Target, the GntR-family transcriptional regulator YhcF from Actinomycetes: MNEDAGPIFRQVAAEIENAIVDGSLAEESQAPSSNELAAFHRINPATAAKGLNQLVADGVLTKRRGVGMFVATGAREQLLKRRRGEFADQYVRPLMTEAQKLGISAGELAAMIDDWTNQR

Starting design, a 91-residue minibinder: SIREARRELRRRKDRLYNQNPPPWSDEQMDIALAIDDILDRPEITRADVAELEDLLDRFARAAERAARRRRGKPPPRQGEERARLIERALQ

Modelled complex:
Amino acid sequence: MNEDAGPIFRQVAAEIENAIVDGSLAEESQAPSSNELAAFHRINPATAAKGLNQLVADGVLTKRRGVGMFVATGAREQLLKRRRGEFADQYVRPLMTEAQKLGISAGELAAMIDDWTNQR
Amino acid sequence: SIREARRELRRRKDRLYNQNPPPWSDEQMDIALAIDDILDRPEITRADVAELEDLLDRFARAAERAARRRRGKPPPRQGEERARLIERALQ
């Protein structure tokens, strides 16, 4: 965990979301607990709990009283849809801003993307 | 001053949390969330200082209750399956 990368509780939430999106944490499976995350990251359990509670509030996790928190059915699709909707603002807008500073035209940028795609 | 009181209460919190390592009970967790919520504000009031003092006392009592429940029991442990799951989820 890196305090310079923003609040730790948000980083905890982002890690769980990434695991859901990449499939390593299956839908309907039990998510790591606040105590487990605190031990793994060597962070304050309340900080881990704040991150998990955010995911419950977002509908990504569901809380089963006395048992724990589980990945909500449909959580992966919900997260993918959200990330696709945010892609332009989070990635394309900063890209275009920097390209304008460097004098990179839209045509040059398109060529860079084509080159990257052909090398994969 | 309020600024000095906030700094002292943060040090008291840090000591108390260090003296009580995880796992925390649900009660400890809820109280700690309230403490951190107040301390993370840009500014706090004299009423907030009094509330923090009360919350820290309550955390200490909750920690004692949790310790009494664990007396004579083996230490909690995570299963090997849980540990592998956590590592995979957080890679």

The site has two neighbouring patches. On the first, binder Tyr17, the Pro22–Trp24 loop and helix 2 meet a largely helical stretch of the target from Ser34 to Lys50. On the second, binder helix 4 lies against target Glu15, Pro32, Glu36, Leu37, Phe40 and His41, with binder Arg82 forming a salt bridge to Glu36 and a hydrogen bond to the backbone of target Ala31.

Every structure and binding outcome here comes from computer prediction, not measurement. Each candidate makes replacements in the binder and is compared with the baseline, the best design so far.

## Candidate 1

Met29Gln, Ala32Ser and Gln78Arg together are likely a major setback. In the baseline, Met29 rests against target Ser34, Pro45 and Ala49, Ala32 grazes target Ala46, and Gln78 meets target Glu36. The candidate cannot be placed confidently on the target. Adding polar groups beside proline and alanine may be costly, but the three effects cannot be separated.

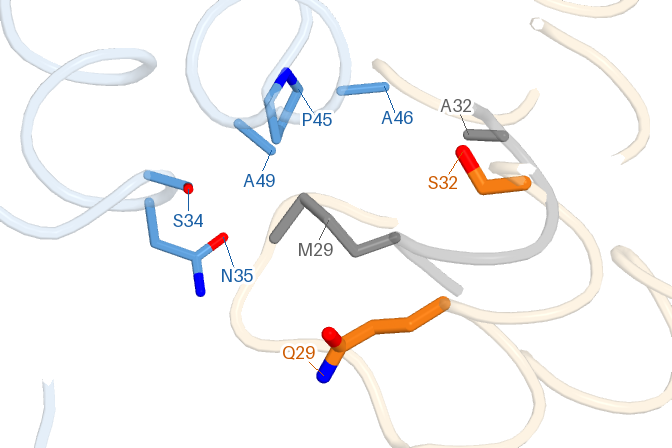
Met29Gln and Ala32Ser laid onto the baseline pose near target Ser34, Pro45, Ala46 and Ala49, with old side chains gray, new ones orange and target residues blue. In every panel, a dashed line is a polar contact in that particular model; the discussion ignores those that don't recur across predictions.

## Candidate 2

As a variant of the baseline, Leu90Phe is predicted to bind about equally well. On helix 4, leucine contacts target Glu15, Leu37, Phe40 and His41. Phenylalanine gives up His41 and reaches Ile16 and Pro32, apparently an even trade between two hydrophobic side chains. The baseline keeps leucine.

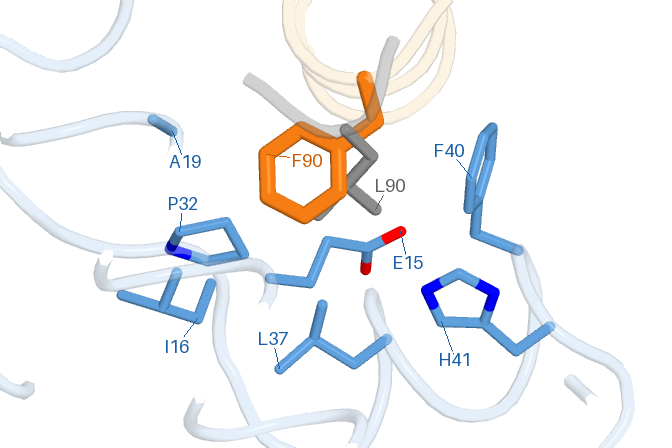
Leu90Phe among target Glu15, Ile16, Pro32, Leu37, Phe40 and His41.

## Candidate 3

The Ala32Ile replacement severely compromises predicted affinity. The alanine, on helix 2, only brushes target Ala46, and with isoleucine no reliable binding arrangement emerges. A light contact need not mean spare room: the branched side chain may crowd the spot where this helix approaches the target.

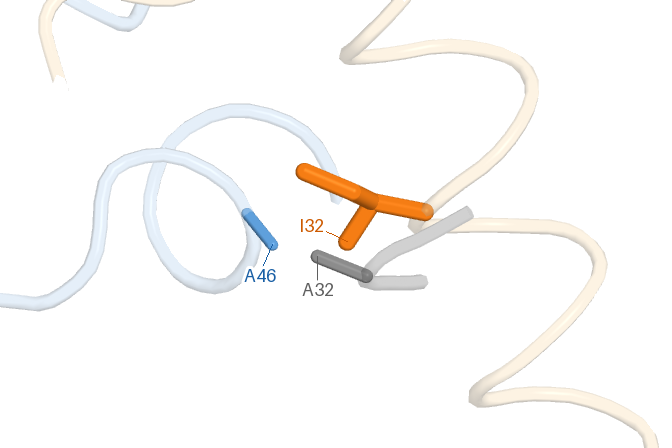
Ala32Ile beside target Ala46.

## Candidate 4

Ala89Leu is likely an improvement. Alanine at this helix 4 position hardly reaches target Glu15, Ala19, Ser24 and Leu25, whereas leucine settles against Ser24, Leu25 and Pro32. The longer side chain plausibly fills a gap and covers nonpolar surface that a methyl group leaves open. This becomes the baseline.

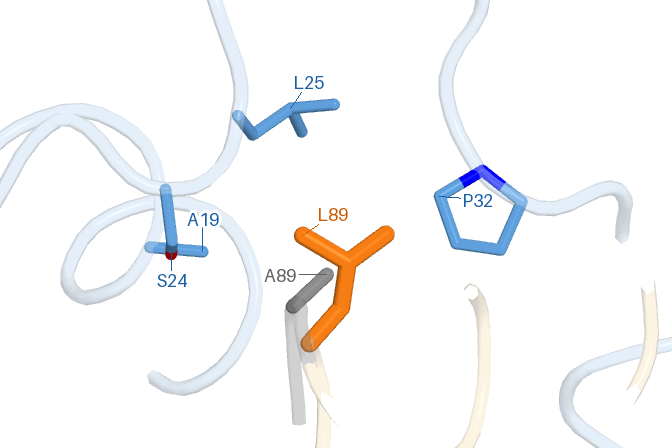
Ala89Leu with target Ala19, Ser24, Leu25 and Pro32.

## Candidate 5

The variant carrying Tyr17Phe, Trp24Arg and Glu87Lys is predicted to be a much weaker binder, and its position on the target is uncertain. Beforehand, Tyr17 touches target Asn44 and Glu87 touches target Phe40. Trp24 lies against target Pro45 and makes a backbone hydrogen bond to target Asn35. Exchanging its broad ring for a flexible, charged chain is a plausible cause, though not an isolated one.

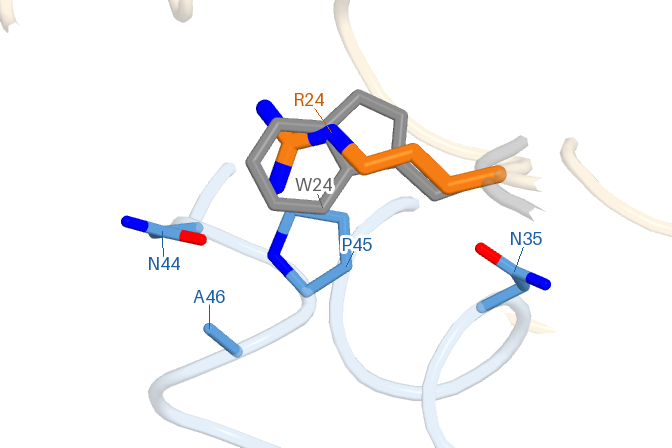
Trp24Arg laid onto the baseline pose near target Asn35, Asn44, Pro45 and Ala46.

## Candidate 6

Together, Tyr17Phe, Ala32Gly and Asp36Ile boost predicted affinity. Phe17 keeps the contact with target Asn44, and Gly32 skims target Ala46 as alanine did. The clearest local change is on helix 2, where Asp36 only grazed target Asn44 and Ala46 but Ile36 sits against Ala46 and Lys50. Binder Pro22 also gains target Ala38 and Ala39.

Added packing or removal of a charge near the interface could help, but no single replacement can take the credit. All three enter the baseline, which suggests that Tyr17Phe was not the main problem in candidate 5.

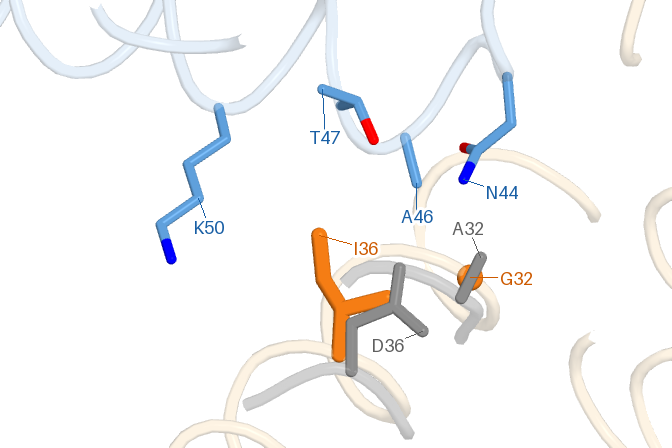
Asp36Ile and Ala32Gly near target Asn44, Ala46, Thr47 and Lys50.

## Candidate 7

Trp24Val is likely a severe setback. The loop tryptophan covers target Pro45 and Ala46 alongside its backbone hydrogen bond to target Asn35, and valine yields no convincing complex. Valine is also hydrophobic and has the same backbone groups, so the size and flat shape of the ring probably matter.

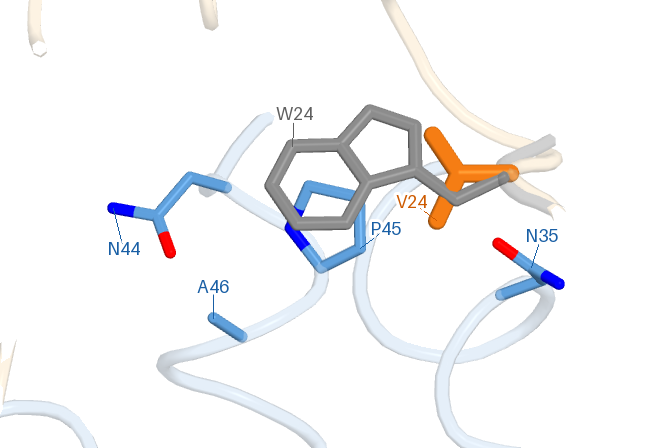
Trp24Val with target Asn35, Asn44, Pro45 and Ala46.

## Candidate 8

Pro23His makes a weaker binder than the baseline in the prediction. Both residues lean on target Asn35, and binder Leu90 even picks up target Leu37, so the contacts do not explain the decline. Proline restricts the backbone and may help hold the loop in shape for its neighbour, Trp24.

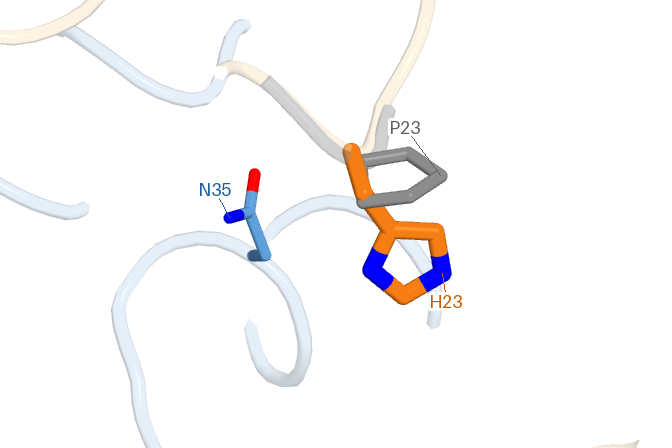
Pro23His beside target Asn35.

## Candidate 9

The Leu33Ala replacement sharply reduces predicted affinity. From helix 2, leucine reaches target Ala49 and Lys50, while alanine manages only a faint contact with Ala46. Binder Pro22 also loses target Ala39. Lysine has a long hydrocarbon stem beneath its charge, so Ala49 and Lys50 probably offer a nonpolar surface that alanine is too short to cover.

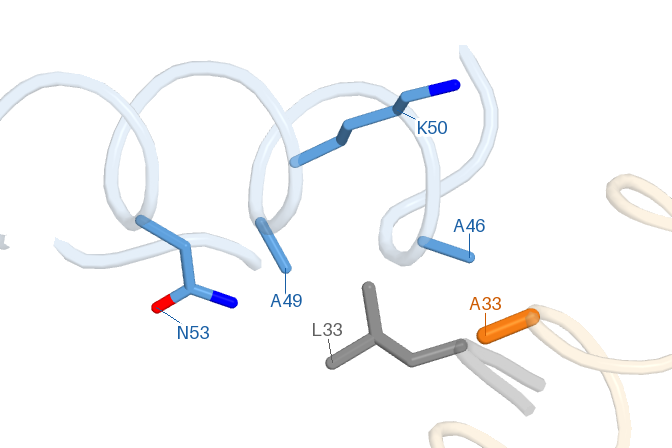
Leu33Ala near target Ala46, Ala49, Lys50 and Asn53.

## Candidate 10

Combining Pro22Tyr, Leu89Ala and Leu90Pro is likely a large step backward, with no dependable docking. Both patches are altered: Pro22 had nestled against target Ala38, Ala39 and Pro45, Leu89 against Ala19, Ser24, Leu25 and Pro32, and Leu90 against Glu15 and Phe40. Leu89Ala undoes an earlier gain, tyrosine may crowd the loop, and proline can disrupt a helix.

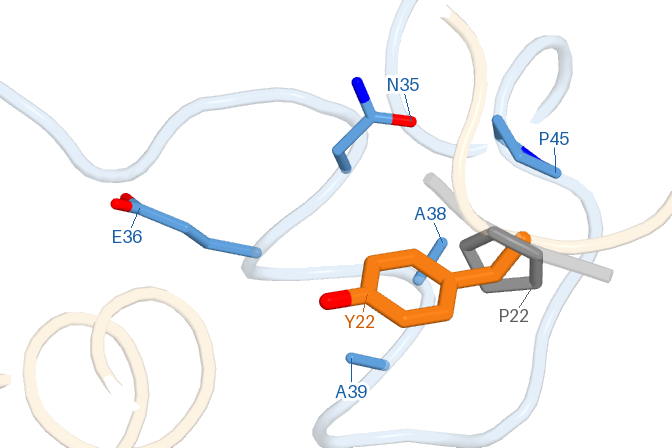
Pro22Tyr near target Asn35, Ala38, Ala39 and Pro45.

## Candidate 11

With Phe17Ile, Pro23Ile and Leu90Pro, the design is expected to bind far more weakly. The original residues contact target Asn44, Asn35, and Glu15 with Phe40, respectively, but the candidate's pose is too uncertain to read. It loses an aromatic ring and a loop proline while putting proline into helix 4, and any of these could contribute.

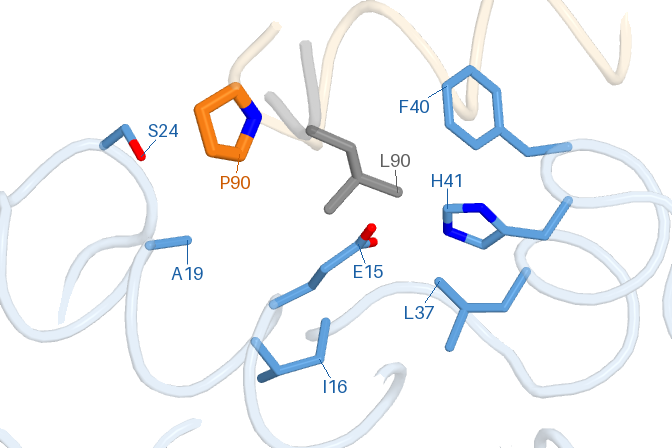
Leu90Pro among target Glu15, Ile16, Leu37, Phe40 and His41.

## Candidate 12

Pro22Tyr, Leu89Ala and Leu90Ala jointly cut predicted affinity steeply, again leaving no trustworthy pose. This repeats candidate 10 with helix-friendly alanine at position 90, so that proline cannot be the whole explanation. Lost leucine packing around target Leu25, Pro32 and Phe40 remains a suspect, as does tyrosine's bulk beside target Ala38 and Ala39.

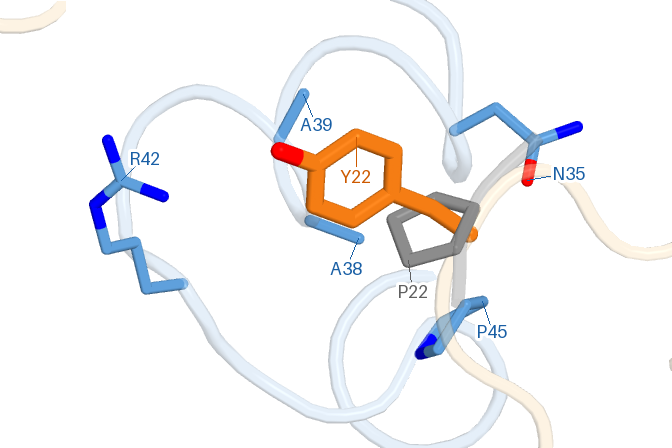
Pro22Tyr with target Asn35, Ala38, Ala39, Arg42 and Pro45.

## Candidate 13

Asp40Asn is likely a setback. The helix 2 aspartate forms a salt bridge with target Lys50, which asparagine only just touches. Farther away, binder Arg82 loses its packing against target Glu36 and binder Ile86 loses target Pro32, although Leu90 gains target Leu37. Since aspartate and asparagine are nearly the same size, the missing negative charge is the probable cause.

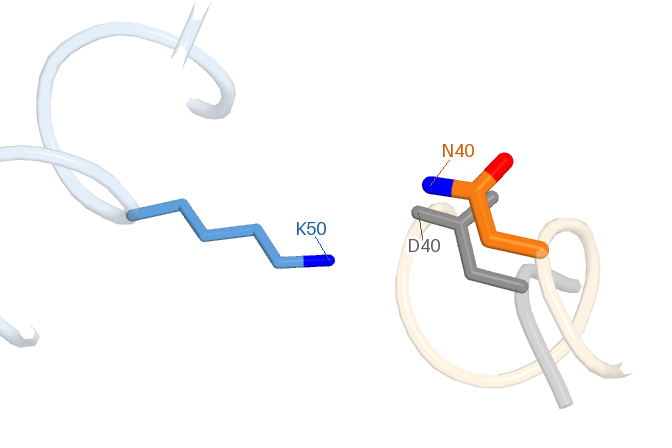
Asp40Asn beside target Lys50.

## Candidate 14

As a variant of the baseline, the combination of Phe17Arg, Glu87Gln and Leu90Gln is computed to be a far weaker binder, lacking a credible pose. Phe17 had met target Asn44, while Glu87 and Leu90 both met target Phe40. Two hydrophobic side chains turn polar, which may make them costly to bury, but the individual effects are unresolved.

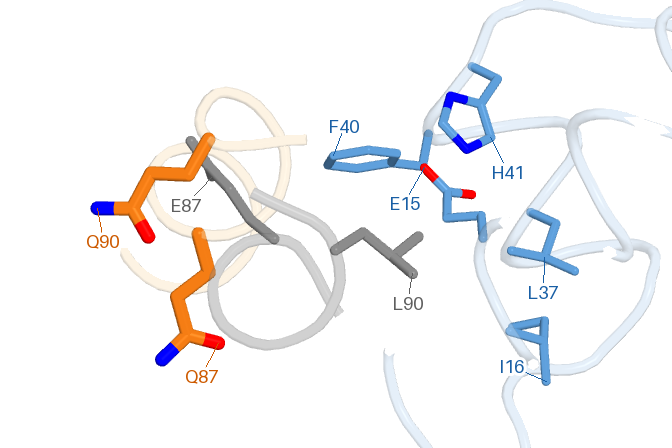
Leu90Gln and Glu87Gln laid onto the baseline pose near target Glu15, Leu37, Phe40 and His41.

## Candidate 15

The Met29Ile replacement raises predicted affinity. On helix 2, methionine spans target Ser34, Pro45 and Ala49, while isoleucine retains only Pro45. Elsewhere, binder Trp24 gains target Asn44, Leu90 gains target His41, and Pro22 loses target Ala39. These contacts offer no simple explanation, though a compact, less flexible hydrophobic residue may let its neighbours seat better. Ile29 joins the baseline.

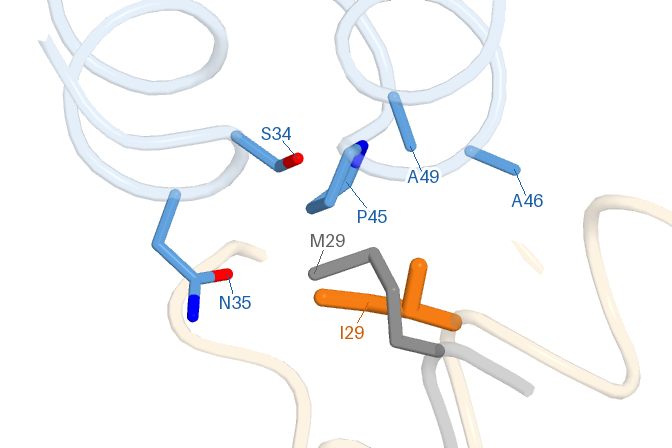
Met29Ile near target Ser34, Pro45 and Ala49.

## Candidate 16

Trp24Leu, Ile29Ser and Glu87Leu together are likely a heavy setback, and the bound arrangement becomes unclear. Trp24 and Ile29 had shared target Pro45, with Trp24 also covering Asn44 and Ala46, while Glu87 lay against target Phe40. Shrinking both partners of Pro45 could explain the result, consistent with Trp24Val, although the effect of Glu87Leu is unknown.

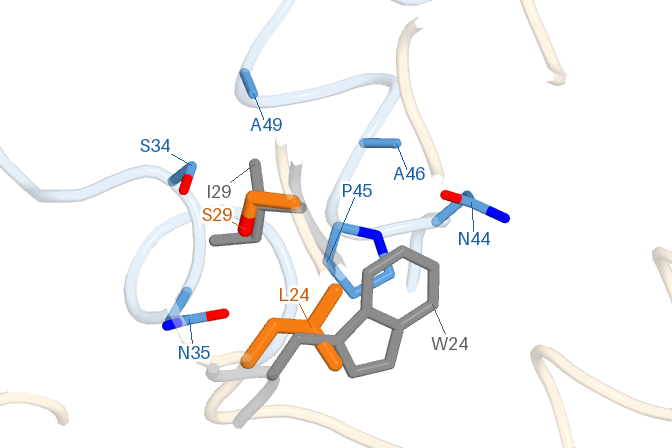
Trp24Leu and Ile29Ser near target Asn35, Asn44, Pro45 and Ala46.

## Candidate 17

Ile36Gly is predicted to bind about as well as the baseline. Isoleucine touches target Ala46 and Lys50, glycine makes no lasting contact, and binder Leu90 loses target His41. The isoleucine's packing therefore seems dispensable, and the gain in candidate 6 may owe more to removing aspartate or to the other replacements. The baseline keeps Ile36.

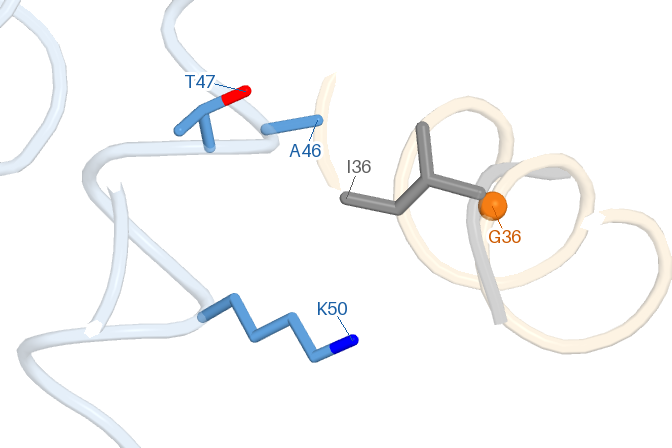
Ile36Gly near target Ala46, Thr47 and Lys50.

## Candidate 18

The Leu90Phe replacement, on the current baseline, leaves predicted affinity essentially unchanged. Phenylalanine keeps target Glu15, Leu37 and Phe40 and trades His41 for Ile16, while binder Arg82 loses its hydrogen bond to target Ala31. As in candidate 2, the site seems to accept either hydrophobic residue. Leucine stays.

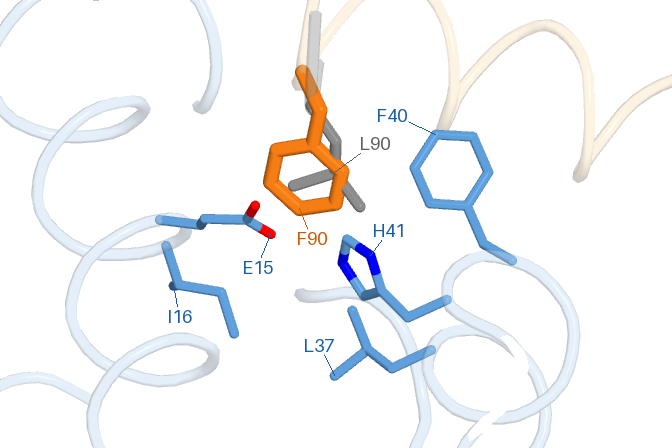
Leu90Phe with target Glu15, Ile16, Leu37, Phe40 and His41.

## The resulting design

The best design overall is candidate 15: SIREARRELRRRKDRLFNQNPPPWSDEQIDIGLAIIDILDRPEITRADVAELEDLLDRFARAAERAARRRRGKPPPRQGEERARLIERLLQ

It carries Tyr17Phe, Met29Ile, Ala32Gly, Asp36Ile and Ala89Leu. It is predicted to bind far better than the start, with a confidently modelled interface.

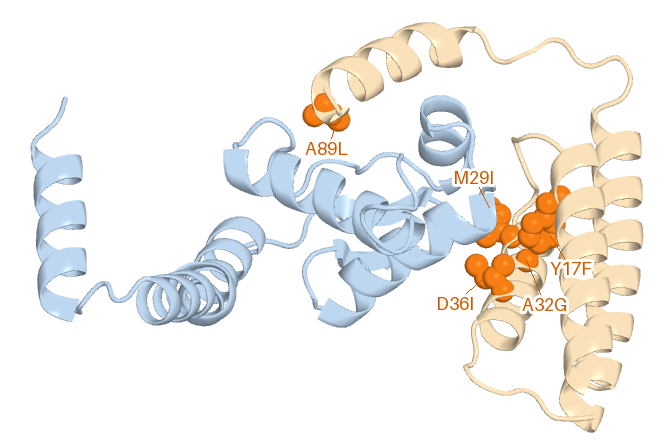
The whole final complex, with the target pale blue, the binder pale orange and side chains that differ from the start as orange spheres.

## What this target wants

On the first patch, the predictions favor nonpolar cover around target Pro45: tryptophan at binder position 24, a compact isoleucine at 29, and proline at 23, perhaps to shape the loop. Target Ala49 and Lys50 call for a leucine-sized side chain at binder position 33, with a negative charge at 40 to pair with the lysine. Binder position 32 does best small, while 36 tolerates isoleucine or glycine. Phe17 and Pro22 also make contact, but were only changed alongside other residues.

On the second patch, the predictions favor leucine at binder position 89, against target Leu25 and Pro32, and leucine or phenylalanine at 90, against target Leu37 and Phe40. Binder Arg82 pairs with target Glu36 and Ile86 rests on target Phe40, though neither was varied.

The clearest things to avoid are shrinking binder Trp24 or Leu33, adding bulk at 32, replacing Pro23 with histidine and neutralising Asp40. Proline, alanine or glutamine at 90 also looks risky, although that evidence comes only from combined replacements.